# Designing a minibinder for methionine--tRNA ligase

The target is methionine--tRNA ligase.

Target sequence: MTGARAGRRDNGDRRRNHDQDPRSPDVITIDDVARLDLRVGTVRSARHHPDADRLLVLEVDLGEGEPRQLVAGIKTWYTPEGLVGRQVVVVANLQPATLRGVESRGMLLAVEDASGVCVLAPERPVAPGSKVR

Starting binder: SNSSAAINQFLFRLWIGSNAGDDPELKKEAEEQLRKLLREGKISKKQAKAYIKRYKEEGTKQAESIAAIFEAVLKEAESQ

Computed backbone of the complex, before any changes:
């Protein structure tokens, strides 16, 4: 089982309410994958979060005319300067959240292993906003 | 439902914050947010226990950080 947990929702439609059952990850369908809007974005600017020591604030170009603001907890492994121009993979249809007064309108994807956190990126440069398939 | 939406936003905030490692201000804020969700009935103690089990089974540092927040708040709530 790889990637983000979408969950079976137990054929979704059988439960009495729509609360998620936080059991182990279930097998998903291709339609579940299709519900994710995963895109490649180019980091146009990055800065330290003004009120949170471990967070960075990114402006990510997803081909939408204006960069999209994201908040990411990757400061231990990345500097703002080192992120500019880098491409990342973004969950673009995630419900927004606000952390210490700064809104995040998506989530970059990363891997953590024994060496630390590594952002996901396309193997070669692609157009900003390219959809992951 | 309102309960699903509130929990999902909370989990998203936690996911972002737990990647930062051990930021005590973000952890304290997360604990207070979860206390509020429990008081308001938007998450039950049974659901909180299920999240703890799920995240501990995943076993990543991020998941363990999330589980610890649930554990701390649940322990506090059960002592009342």

All structures here are computed rather than measured, as is every gain, loss or neutral effect.

## 1. Binder positions 26, 54 and 57

Leu26→Glu + Arg54→Lys + Glu57→Asp ranks lower than the starting design, which remains the running best. Neither has a reliable docked position, so contacts cannot explain the difference.

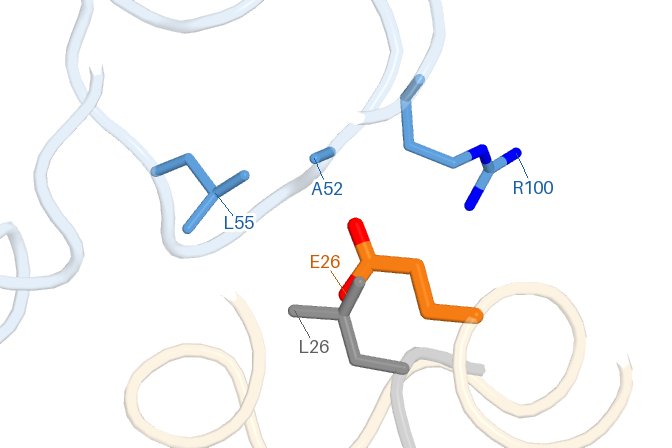
Leu26→Glu near target Ala52, Leu55 and Arg100, with the old side chain gray, the new one orange and target residues blue. These views use one predicted model apiece and draw its polar contacts as dashes; the text counts only contacts that most of the models share.

## 2. Binder position 12

Phe12→Arg is predicted to bind more weakly and is dropped. It swaps an aromatic ring in helix 1 for a flexible, charged chain, but the placement stays too uncertain to interpret.

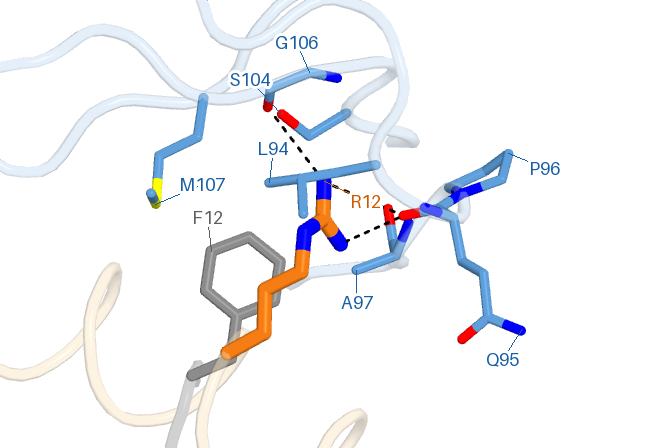
Phe12→Arg beside target Leu94, Pro96, Ala97 and Met107.

## 3. Binder position 54

Arg54→Ile also ranks lower than the start. Helix 3 loses a positive charge, and there is still no dependable binding mode to explain the result.

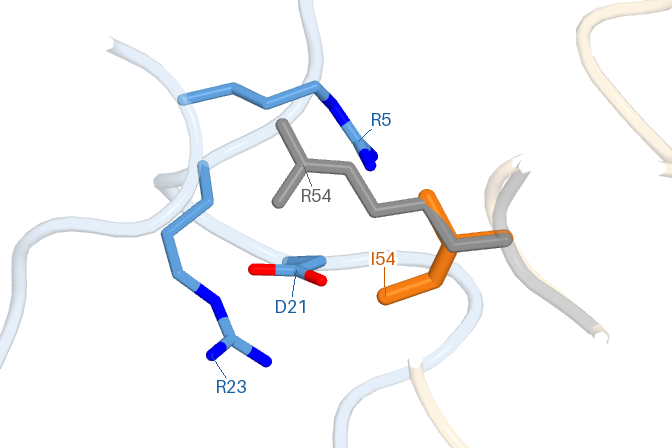
Arg54→Ile near target Arg5, Asp21 and Arg23, with the old binder laid onto the new pose.

## 4. Binder position 5

With Ala5→Lys, the modelled interaction gets stronger, and this variant becomes the running best. The binder now docks in a well-defined way, with the backbone of Lys5 hydrogen-bonding to target Gln95. That bond does not use the lysine side chain, so it only partly explains the gain.

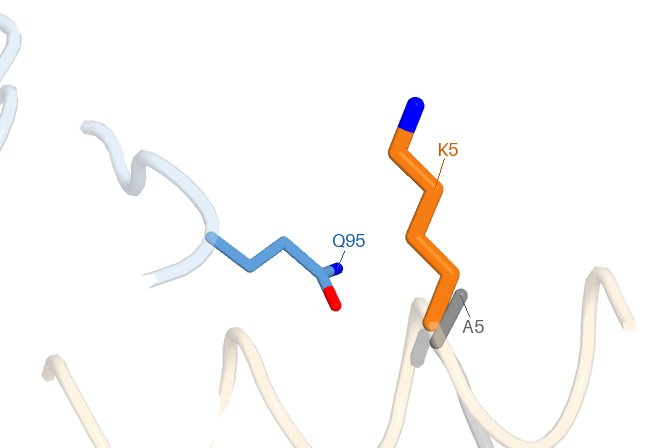
Ala5→Lys beside target Gln95, with the old binder laid onto the new pose.

## 5. Binder position 12

Phe12→His leaves predicted binding about the same and is not adopted. Phenylalanine rests against target Leu94, Pro96, Ala97, Ser104 and Met107. Histidine gives up Ser104 and Met107 but hydrogen-bonds to the target backbone at Gln95 and Gly106, plausibly offsetting the lost packing.

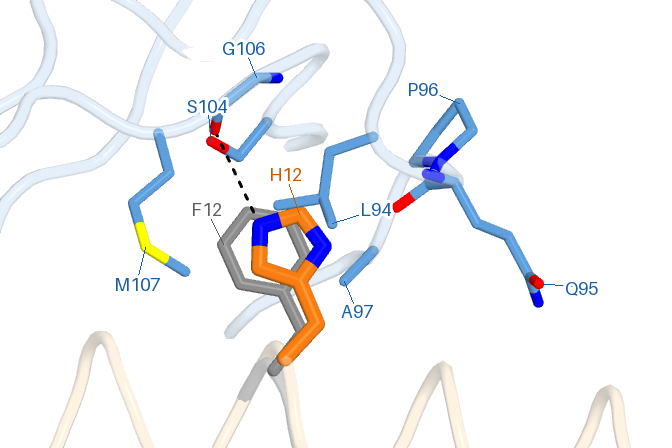
Phe12→His among target Leu94, Gln95, Pro96, Ala97 and Gly106.

## 6. Binder position 23

Asp23→Glu ranks level with the running best, which stands. In the loop after helix 1, aspartate only grazes target Asp53 and Arg54. As the pose shifts, the longer glutamate meets target Ala52 and Asp53 and hydrogen-bonds to the latter's backbone. Repulsion between the neighbouring negative charges may cancel that benefit.

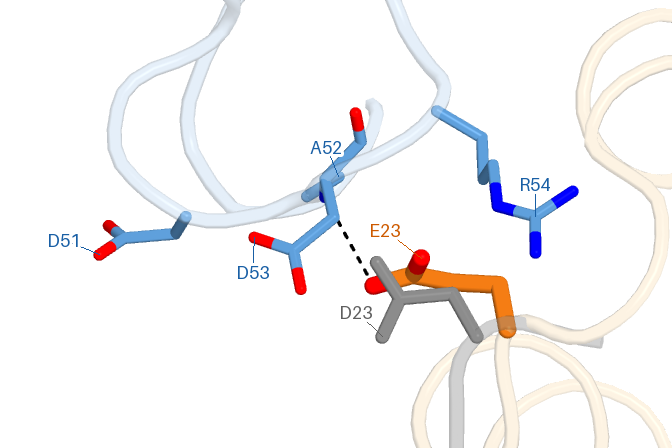
Asp23→Glu near target Ala52, Asp53 and Arg54.

## 7. Binder position 12

Phe12→Tyr makes little difference to the modelled interaction, so phenylalanine stays. Tyrosine retains most of the ring's packing and adds hydrogen bonds to target Ser104 and the Gly106 backbone. These may only repay the cost of taking a hydroxyl out of water.

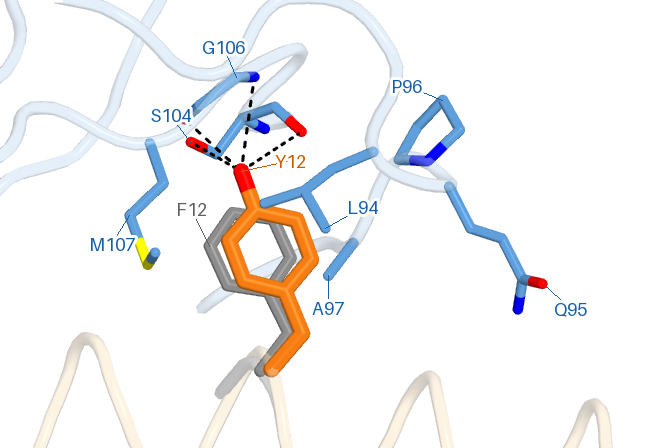
Phe12→Tyr among target Leu94, Pro96, Ser104, Gly106 and Met107.

## 8. Binder positions 12, 13 and 19

Phe12→His + Arg13→Met + Asn19→Leu is predicted to bind much more tightly and becomes the running best.

His12 again bonds to the target backbone at Gln95 and Gly106, this time keeping contact with Met107. Arg13 lay against target Thr98 and Leu99, whereas the uncharged Met13 touches just Leu99. Leu19 keeps asparagine's contact with target Gly73 and also reaches Val117. Elsewhere, binder Ile16 meets target Met107, and the backbones of binder Ala20 and Asp22 bond to target Gly73 and Arg54, respectively.

Matching nonpolar side chains to nonpolar surface probably helps. Histidine alone was neutral, which points to the other replacements or the combination, without singling one out.

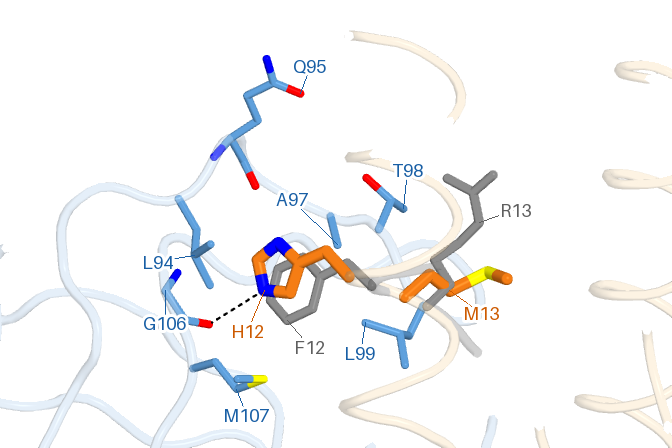
Phe12→His and Arg13→Met near target Leu94, Gln95, Leu99, Gly106 and Met107.

## 9. Binder positions 21, 23 and 25

Gly21→Ala + Asp23→Glu + Glu25→Asp ranks far lower and is discarded. Ala21 loses glycine's faint contact with target Arg54, while Glu23 touches that arginine but sits near the like-charged target Asp53. Asp25 forms a salt bridge with target Arg100, which glutamate only brushed.

However, the Ala20 and Asp22 backbone bonds disappear, as does His12's contact with target Met107. The loop may need glycine's flexibility, though this variant does not isolate it.

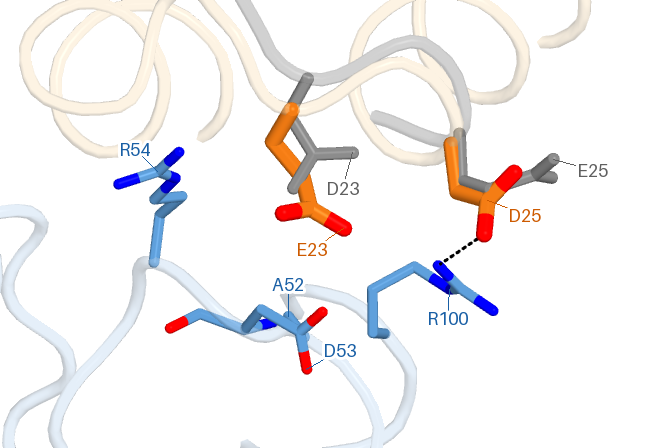
Asp23→Glu and Glu25→Asp near target Asp53, Arg54 and Arg100.

## 10. Binder position 9

The modelled interaction gets much stronger with Gln9→Ser, the new running best. Serine keeps the hydrogen bond to the backbone of target Pro96 but no longer touches target Gln95, which binder Asn8 now contacts. Binder Glu29 trades its salt bridge with target Arg100 for a bond to that residue's backbone, and the bond from Ala20 to target Gly73 is lost.

A shorter side chain may let helix 1 settle more comfortably, although these exchanges do not clearly explain so large a gain.

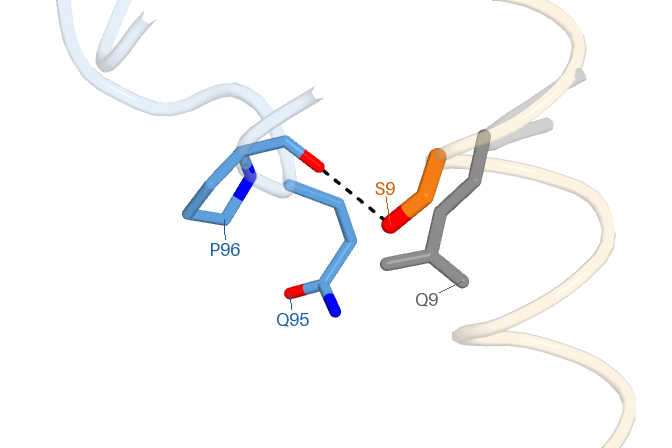
Gln9→Ser beside target Gln95 and Pro96.

## 11. Binder positions 19, 23 and 25

Leu19→Met + Asp23→Gln + Glu25→Gln is predicted to bind far more weakly and is set aside. Position 19 moves from target Val117 to Ala110, and Gln23 gains a hydrogen bond to target Arg54. Neutral Gln25 loses the salt bridge that Glu25 makes with target Arg100 in the running best, though binder Glu29 regains one.

The pose shifts, undoing the contacts of binder Lys5 and His12 with target Gln95 and of Ser9 with target Pro96. Loosening helix 1 probably outweighs the local gains.

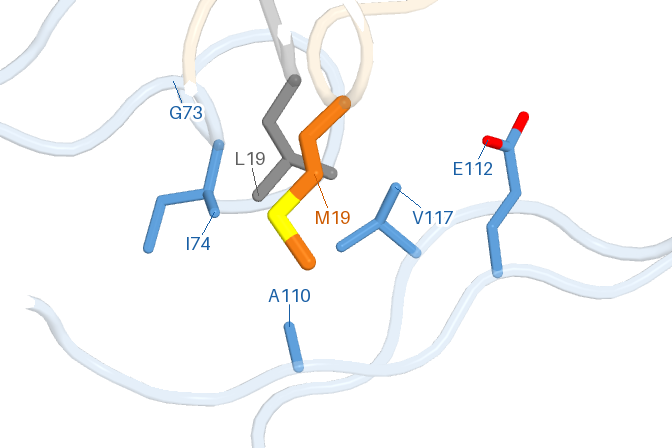
Leu19→Met near target Ala110 and Val117.

## 12. Binder position 68

Ala68→Ser ranks about the same and is not kept. Neither side chain makes lasting contact with the target from this part of helix 4, consistent with the neutral result.

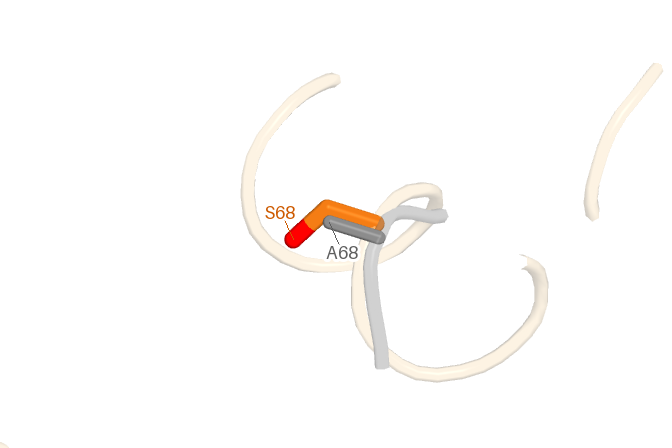
Ala68→Ser, with no target residue close enough to draw.

## 13. Binder positions 20, 26 and 62

With Ala20→Arg + Leu26→Phe + Gln62→Arg, the modelled interaction gets much weaker, and the running best stands. Ala20 bonded to target Arg54 through its backbone. Arg20 reaches target Trp77 and the Arg54 backbone, but brings like charges together. Phe26 loses leucine's packing against target Leu55 and Arg100, and Arg62 loses glutamine's hydrogen bond to target Glu112.

The binder also shifts, rearranging the contacts of helix 1. Any of these larger side chains could be responsible.

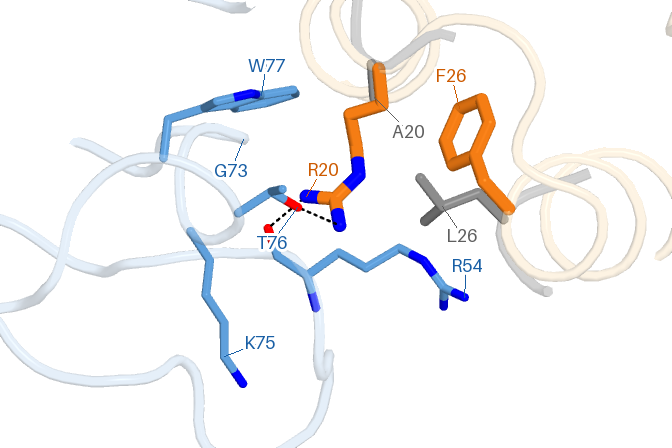
Ala20→Arg and Leu26→Phe near target Arg54, Gly73 and Trp77, with the old binder laid onto the new pose.

## 14. Binder position 69

Ile69→Val leaves the ranking essentially unchanged, and isoleucine stays. This helix 4 position has no persistent target contact before or after, so trimming it appears harmless.

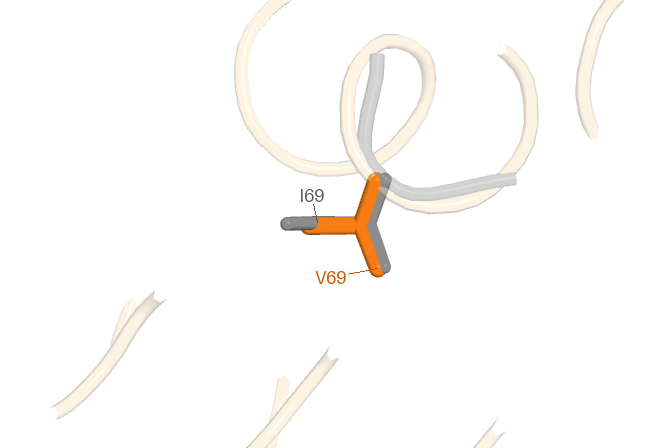
Ile69→Val, with no target residue within drawing range.

## 15. Binder position 23

Asp23→Phe ranks far lower and is dropped. Where aspartate hardly met the target, the ring lies against target Ala52 and Leu55. Meanwhile, binder Leu26 loses its packing on target Leu55 and Arg100, and binder Glu25 loses its salt bridge. The bulky ring seems to displace helix 2, a cost not seen with glutamate alone.

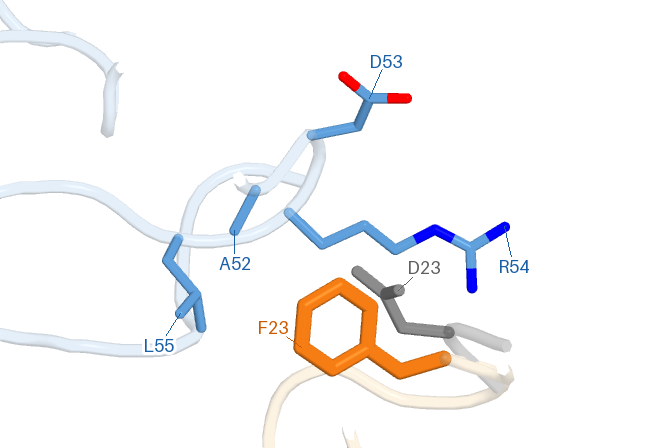
Asp23→Phe beside target Ala52, Asp53, Arg54 and Leu55.

## 16. Binder position 61

Predicted binding holds steady with Lys61→Arg, so lysine is retained. Both form a salt bridge from helix 4 to target Glu112. Arginine's extra packing there brings no evident benefit, suggesting that either positive residue serves.

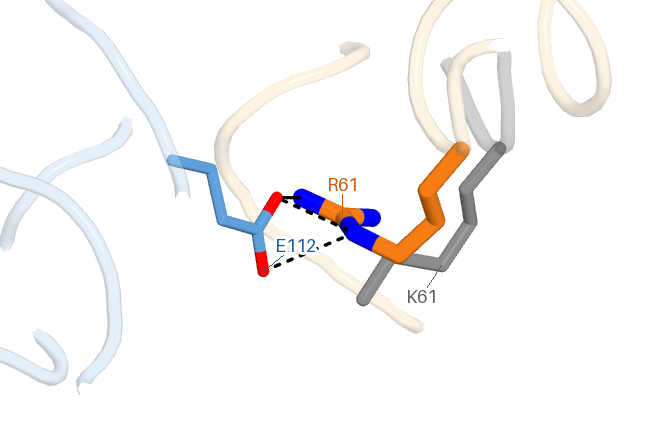
Lys61→Arg beside target Glu112.

## 17. Binder positions 19, 22 and 62

Leu19→His + Asp22→Glu + Gln62→His is predicted to bind much more weakly and is not adopted. The original residues contacted target Val117, Arg54 and Glu112, respectively, but the variant cannot be placed reliably. Polar histidine may suit Val117 poorly, though there are no trustworthy new contacts to confirm this.

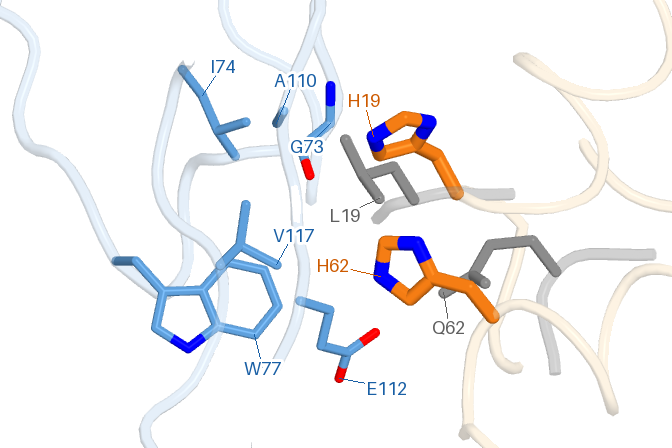
Leu19→His and Gln62→His near target Ala110, Glu112 and Val117.

## 18. Binder position 22

Asp22→Asn ranks alongside the running best and does not replace it. The hydrogen bond to target Arg54 survives, presumably because it uses the binder's backbone rather than the charge. A new bond between binder Glu57 and target Ser24 brings no clear gain.

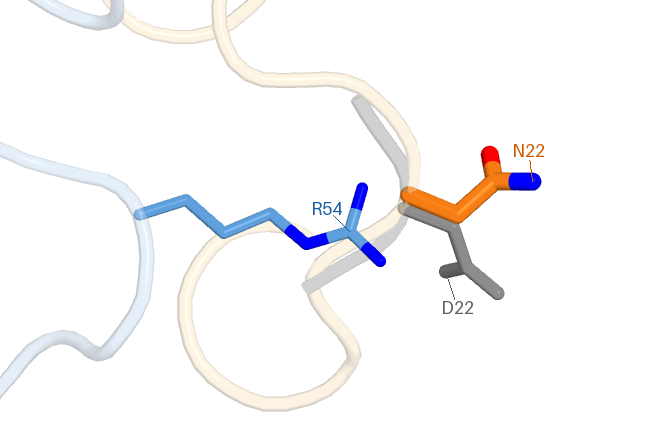
Asp22→Asn beside target Arg54.

## The best design

The overall best carries Ala5→Lys + Gln9→Ser + Phe12→His + Arg13→Met + Asn19→Leu, all in helix 1. It has a well-defined modelled interface and is predicted to bind far more tightly than the start.

Final binder: SNSSKAINSFLHMLWIGSLAGDDPELKKEAEEQLRKLLREGKISKKQAKAYIKRYKEEGTKQAESIAAIFEAVLKEAESQ

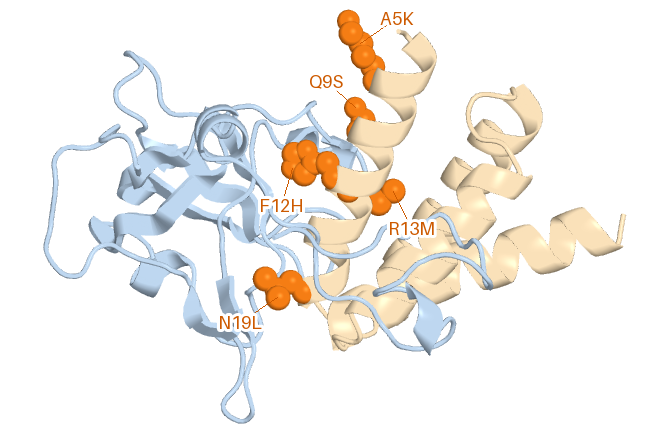
The final complex, with the target pale blue, the binder pale orange and side chains that differ from the start as orange spheres.

## What this target wants

The predictions favor an interface built on binder helix 1. Lys5 and Asn8 lie against target Gln95, and a small, polar Ser9 bonds to the Pro96 backbone. Position 12 suits a ring against target Leu94, Pro96 and Ala97, with histidine, phenylalanine and tyrosine comparable where tested singly. Nonpolar Met13, Trp15, Ile16 and Leu19 together cover target Val71, Ala72, Leu99, Met107 and Val117.

Beyond that helix, the models favor preserving the backbone bonds from binder Ala20 and Asp22 to target Arg54. Binder Glu25, Leu26 and Glu29 supply negative charge, packing and hydrogen bonding around target Arg100, with Leu26 also covering Leu55. A positive residue at binder position 61 and the hydrogen-bonding Gln62 engage target Glu112.

The predictions argue against arginine at binder position 12 and a bulky ring at 23. Changes to binder Leu19, Ala20, Gly21, Glu25, Leu26 and Gln62 deserve caution, although those losses come only from combined replacements. Above all, they disfavor adding a local contact at the price of unseating helix 1 or helix 2.